Interviewer: The target is a LytTr family transcriptional regulator from Lactobacillales.

Target sequence: MEILPVKTAVRTELLRVSDLILVDVDGTSLILETTNGRLNTTDRLYKFREHLANPDFVQVSKHALININHLKSLENSFSGNMLAMLTNDVTTNVSRRYLSDLEKALGL

Starting nanobody: QVQLQESGGGLVQAGGSLRLSCAASGNSITDYEMGWYRQAPGKEREFVAGIVARFTDYADSVKGRFTISRDNAKNTVYLQMNSLKPEDTAVYYCAAKELGSGREYWGQGTQVTVSS

Folding the sequences together gives this model.
């Protein structure tokens, strides 16, 4: 049921949504960090989020969407932002603007 | 455990440019959030710039003028400082915060002096 087709340069990958850790903007494309490795797709973050339509995915910065089911911890950054520590040693920044959205999703 | 050694400081005229380097040894910089701080005489140490994974951040006072970058193959972090002002005069410190543990490591600092 929770299968997301992802068009890459080579093929359409069938990604289990539970395996998706991080969606990260890279220029005109998205980097998808998954439990089985990295995928790249051409899309805009907001359109990808609309297609995903899954409340477990929370935007944590201008450029990143995380699966909260893969969130292990939040740590302080040098800048005063937070760092989200995810599975498979994946890490991303949580900017101050987006921190309240993340806290709400976690029931904090 | 990581050891950090800054270089590239010196005297420069206002409006000039300078590039600082922070060479790391002992561990890969990819295991850390890397950053630059500065401390002017009689002032508290302040955040300048940071880099972690694919993200950078800057103090408001340096945005648009300073650029942090890293070269993972050389295990080195850089701070490109453009359009320097006398108020940028400070000792600049490289810092590393270990991901997961939060343990911090600091270099000994390099002096940057911007003359008017």
């Amino acid at each position: 049921m929770e299968i997301l087709p992802v068009k890459t340069a080579v093929r359409t990958e069938l990604l289990r949504v539970s395996d998706l850790i991080l969606v990260d903007v890279d220029g005109t494309s998205l980097i998808l960090e998954t439990t089985n490795g990295r995928l790249n797709t051409t899309d805009r973050l907001y359109k990808f989020r609309e297609h995903l339509a899954n409340p477990d995915f929370v935007q944590v910065s201008k450029h990143a969407l995380i699966n909260i089911n893969h969130l292990k911890s939040l740590e302080n950054s040098f800048s005063g932002n937070m760092l989200a520590m995810l599975t498979n040693d994946v890490t991303t920044n949580v900017s101050r603007r987006y921190l309240s959205d993340l806290e709400k999703a976690l029931g904090l | 455990q990581v050891q950090l050694q800054e270089s590239g400081g010196g005297l420069v005229q206002a409006g000039g440019s300078l590039r600082l380097s922070c060479a790391a040894s002992g561990n890969s910089i990819t295991d850390y959030e890397m950053g630059w701080y500065r401390q002017a005489p009689g002032k508290e140490r302040e955040f300048v710039a940071g880099i972690v994974a694919r993200f950078t951040d800057y103090a408001d006072s340096v945005k648009g003028r300073f650029t942090i970058s890293r070269d993972n193959a050389k295990n080195t972090v850089y701070l490109q400082m453009n359009s320097l002002k006398p108020e940028d005069t400070a000792v600049y410190y490289c810092a590393a915060k270990e991901l997961g543990s939060g343990r911090e490591y600091w270099g000994q600092g390099t002096q940057v002096t911007v003359s008017s």

Designer: Every structure and binding effect here is computed, not measured.

Interviewer: What does the first trial, F55Y+D57Y+K97R, do?

Designer: Numbering sequentially, CDR2's F55 touches target T92 and N93, and D57 hydrogen-bonds to target S79 and N81. CDR3's K97 meets target F78 and N76's backbone. The trio comes out ahead in the prediction and becomes the parent. Y55 hydrogen-bonds to target D24 and T92, Y57 lies against S79 and N93, and R97 keeps the lysine's contacts. The hydroxyl at 55 may help, but no edit is isolated.

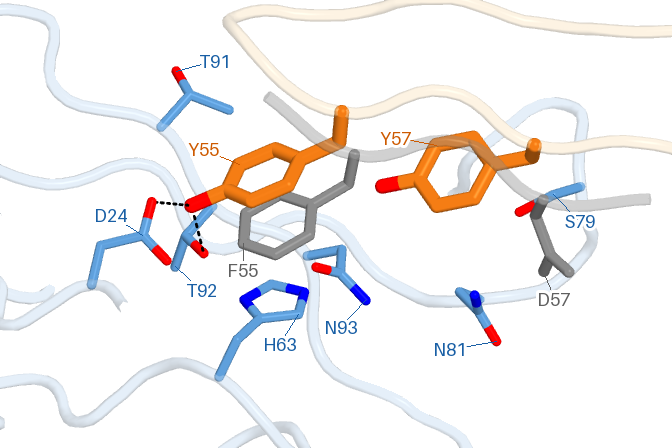
F55Y and D57Y near target D24, S79, T92 and N93, with old side chains gray, new ones orange and target residues blue. Only one of the repeated predictions is pictured each time, with dashes for its possible hydrogen bonds; only those that persist from model to model count as bonds in the text.

Interviewer: How about V52L+Y57N?

Designer: CDR2's V52 rests on target L83, and Y57 on S79 and N93. The calculation strongly disfavors the pair. No reliable complex emerges, so contacts cannot explain why.

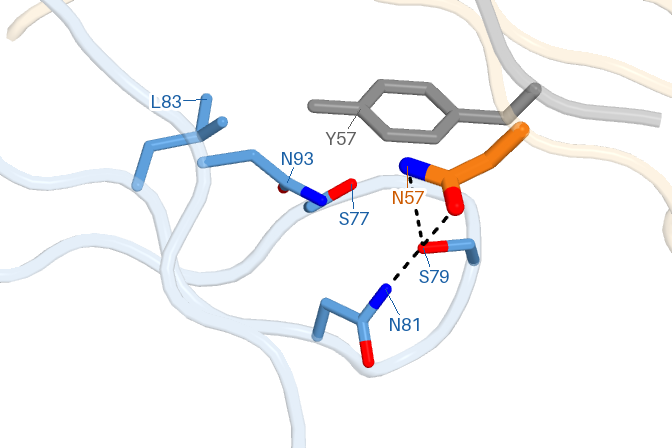
Y57N near target S79, N81 and N93.

Interviewer: And E33D+A53V+S101T?

Designer: CDR1's E33 hydrogen-bonds to target S77 and F78's backbone, A53 grazes target T91, and S101 has no lasting partner. This set is predicted to be harmful. V53 gains contact with T91 and T101 stays free, but D33 loses the S77 bond, a possible cause.

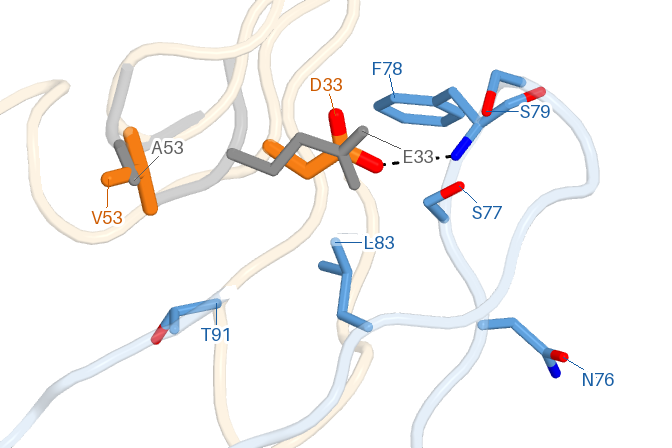
E33D and A53V near target S77, F78 and T91.

Interviewer: What if E33D stands alone?

Designer: It shortens the side chain bonded to target S77, and comes out behind in the prediction. D33 still touches S77 and F78, but apparently cannot make the S77 hydrogen bond in this parent.

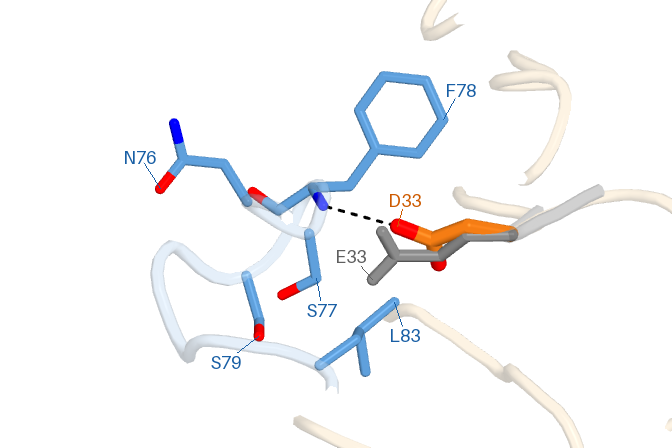
E33D beside target S77 and F78.

Interviewer: And E33D+A53V?

Designer: Again the parent has the S77 bond and a glancing T91 contact. The calculation disfavors this too. V53 reaches T91, but the S77 bond goes, as do binder R54's contact with target I31 and binder L99's with target M85. Valine evidently cannot compensate.

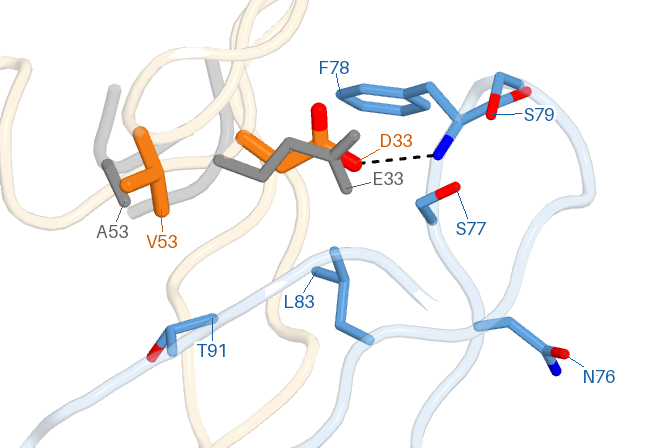
E33D and A53V beside target S77, F78 and T91.

Interviewer: What happens with V52H+Y55N+R97H?

Designer: V52 sits on target L83, Y55 bonds to D24 and T92, and R97 meets N76 and F78. Replacing all three is predicted to be severely damaging. Without a credible bound structure, I cannot apportion blame.

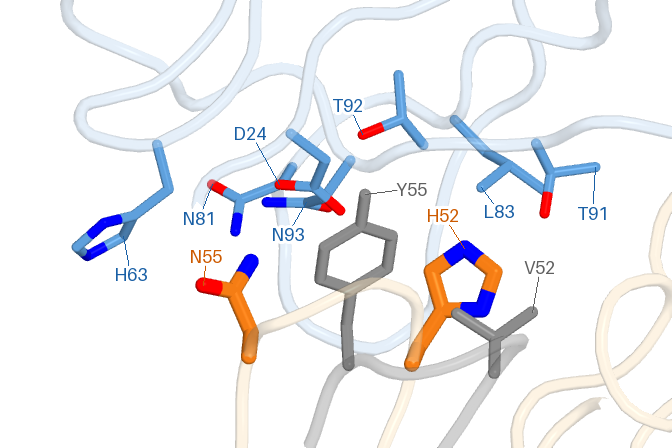
Y55N and V52H near target D24, L83 and T92.

Interviewer: How does M34V fare?

Designer: CDR1's M34 only brushes target F78. The edit is predicted to be tolerated, with no real gain, so the parent stays. Valine is equally peripheral, which probably explains it, although binder R54 settles against target D26.

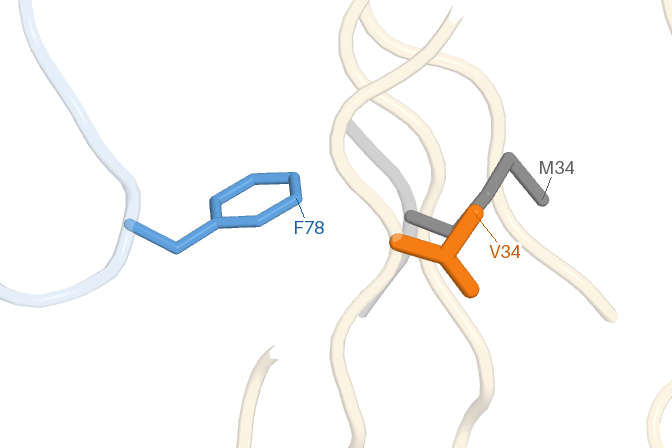
M34V near target F78.

Interviewer: What about E33D+T56P?

Designer: E33 bonds to target S77 and F78's backbone, while CDR2's T56 has no stable contact. The pair is favored by the calculation and carried forward. D33 now bonds to S77, though no longer to F78's backbone. Binder Y57 moves from target S79 to N81, R97 gains S77, and L99 leaves M85.

Since E33D alone is disfavored, P56 appears to make the difference, despite having no steady partner itself. Proline restricts the backbone and may reposition the loop, but it is not tried alone.

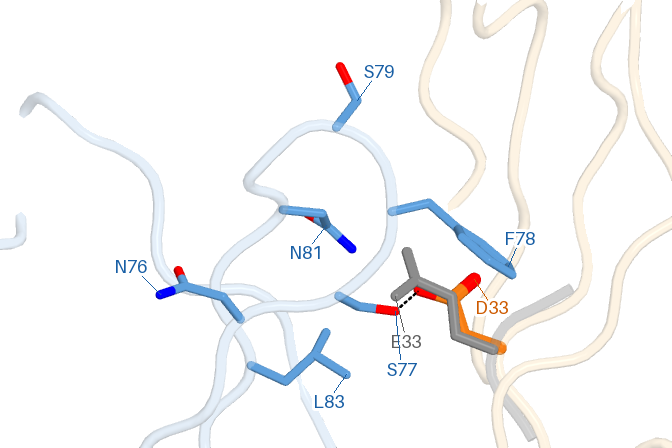
E33D near target S77, F78 and N81.

Interviewer: What does Y57G do to this parent?

Designer: Y57 lies against target F78 and N81. The glycine variant comes out far behind in the prediction. G57 merely skims S79, and both D33's bond and R97's contact with target S77 disappear. The ring probably provides packing that steadies the surrounding interface.

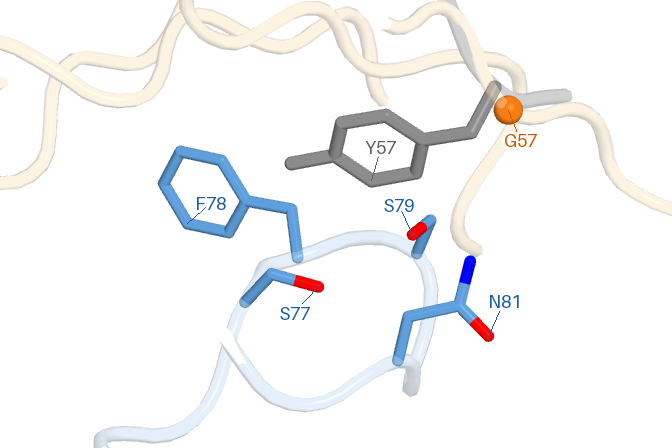
Y57G near target F78, S79 and N81.

Interviewer: And V52L+Y57R?

Designer: These replace the residues touching target L83, F78 and N81, and are predicted to be very harmful. No dependable complex forms. Losing the ring could suffice, so leucine's share is unknown.

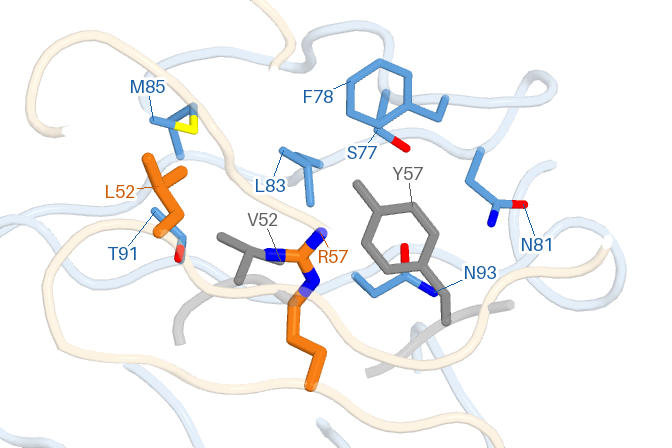
V52L and Y57R near target F78, N81 and L83.

Interviewer: How about V52T+G100Y?

Designer: V52 contacts target L83, and CDR3's G100 bonds through its backbone to target E75. The pair is heavily disfavored by the calculation, again without a trustworthy structure. Polarity beside L83 or bulk at 100 might be responsible.

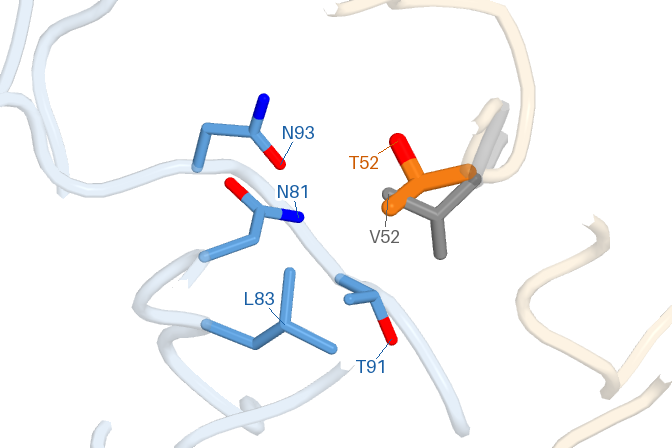
V52T near target L83, with the variant laid onto the earlier design's pose.

Interviewer: What comes of R54T+A95P?

Designer: CDR2's R54 forms salt bridges with target D24 and D26, bonds to V25's backbone and touches I31. CDR3's A95 meets target F78. The variant comes out behind in the prediction. P95 keeps F78, but T54 only grazes target D89, and D33 loses S77. Forfeiting the charge pairing is a plausible cause, though proline may contribute.

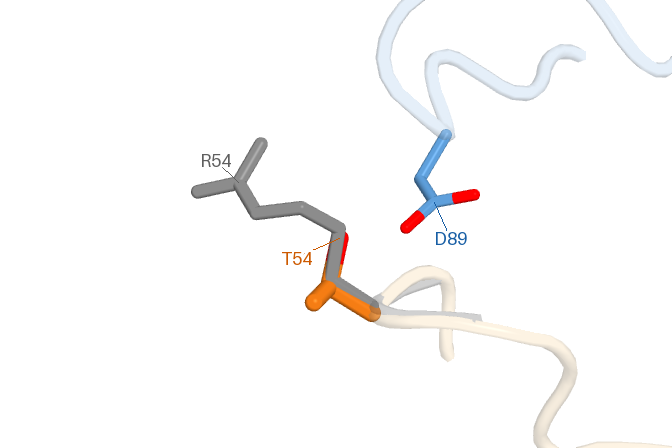
R54T near target D89, with the old binder laid onto the new pose.

Interviewer: And Y55H+A95K?

Designer: Y55 bonds to target D24 and T92, and A95 adjoins F78. This is predicted to be highly damaging. The binder shifts: H55 keeps D24 but loses T92, K95 finds no steady partner, and D33 leaves S77 and F78. A long, charged lysine may not fit beside F78, though histidine could also matter.

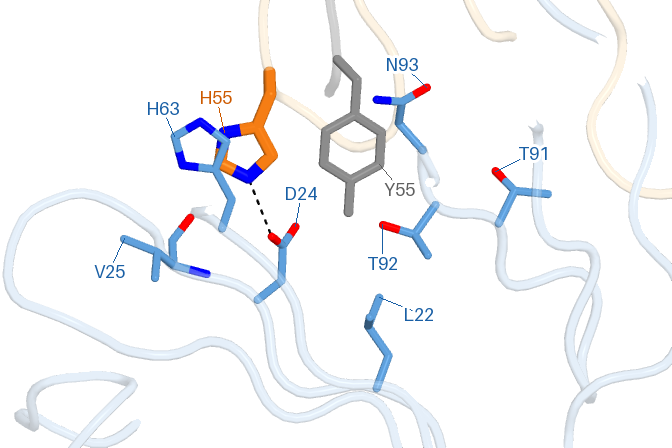
Y55H near target D24, H63 and T92.

Interviewer: What about D33M+Y55R+R97F?

Designer: D33 bonds to target S77, Y55 to D24 and T92, and R97 to N76's backbone, while also forming a salt bridge with target E75. The calculation disfavors the trio by a wide margin. R55 pairs with D24, but M33 and F97 offer only packing, and binder Y37 and A95 lose F78. The new salt bridge seemingly cannot offset the lost polar bonds.

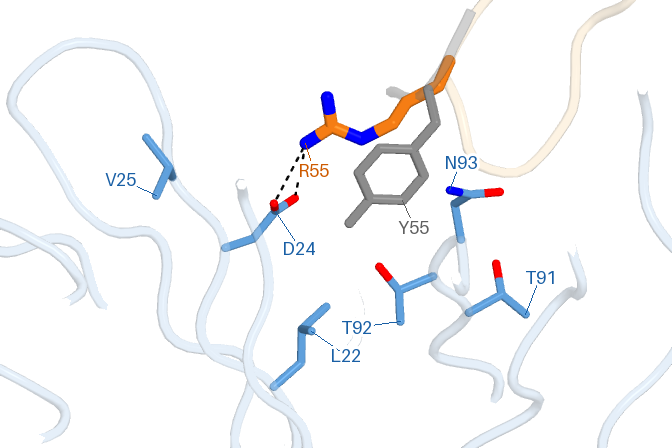
Y55R near target D24 and T92.

Interviewer: What does G35A do?

Designer: CDR1's G35 hardly reaches target F78. Alanine is predicted to be advantageous and joins the parent. Its methyl group meets the ring, probably filling a small gap, and D33 gains a hydrogen bond to target N81.

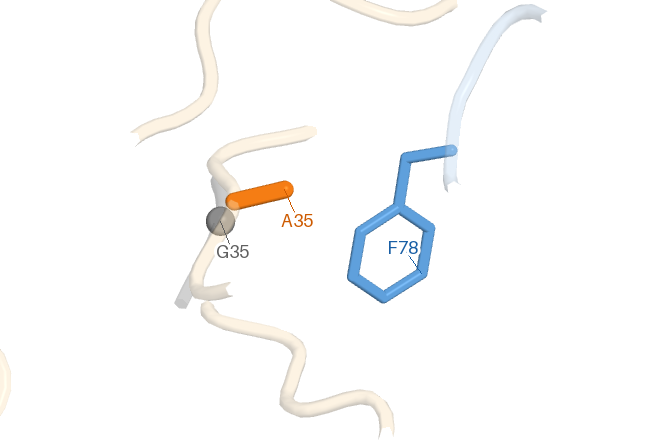
G35A beside target F78.

Interviewer: And S101T?

Designer: CDR3's S101 has no persistent target contact. The edit is predicted to be harmless but no improvement, so it is not kept. Threonine finds no partner either, which likely explains the indifference.

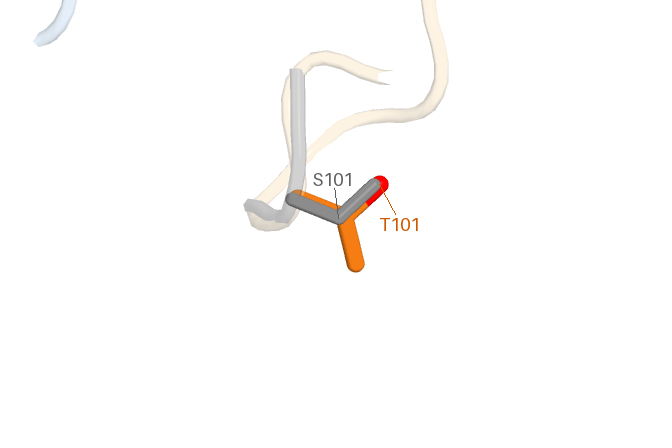
S101T, with no target residue close enough to be drawn.

Interviewer: Which design is best overall?

Designer: The one carrying E33D+G35A+F55Y+T56P+D57Y+K97R, which comes out far ahead of the start in the prediction, with a confidently modelled interface.

Its sequence: QVQLQESGGGLVQAGGSLRLSCAASGNSITDYDMAWYRQAPGKEREFVAGIVARYPYYADSVKGRFTISRDNAKNTVYLQMNSLKPEDTAVYYCAARELGSGREYWGQGTQVTVSS

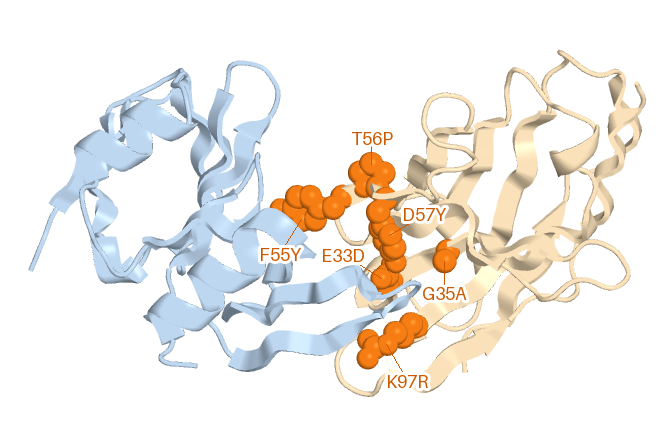
The whole final complex, with the target pale blue, the binder pale orange and side chains that differ from the start as orange spheres.

Interviewer: So what does this target want from a binder?

Designer: The predictions favor enclosing target F78 with small residues at binder 35 and 95, aromatic Y57, and the framework's Y37 and F47. Around that core they favor matched polar groups: R54 for target D24 and D26, Y55 for D24 and T92, R97 for E75 and N76's backbone, and D33 for S77 and N81, with aspartate favored only alongside P56. Binder V52 and L99 provide hydrophobic contact with target L83 and M85, and G100's backbone meets E75. Positions 34 and 101 tolerate the conservative edits tried.

The predictions argue most clearly against stripping the ring from 57. Replacing V52, R54, Y55 or R97, or putting lysine at 95 or tyrosine at 100, also looks risky, though that evidence comes only from combined edits.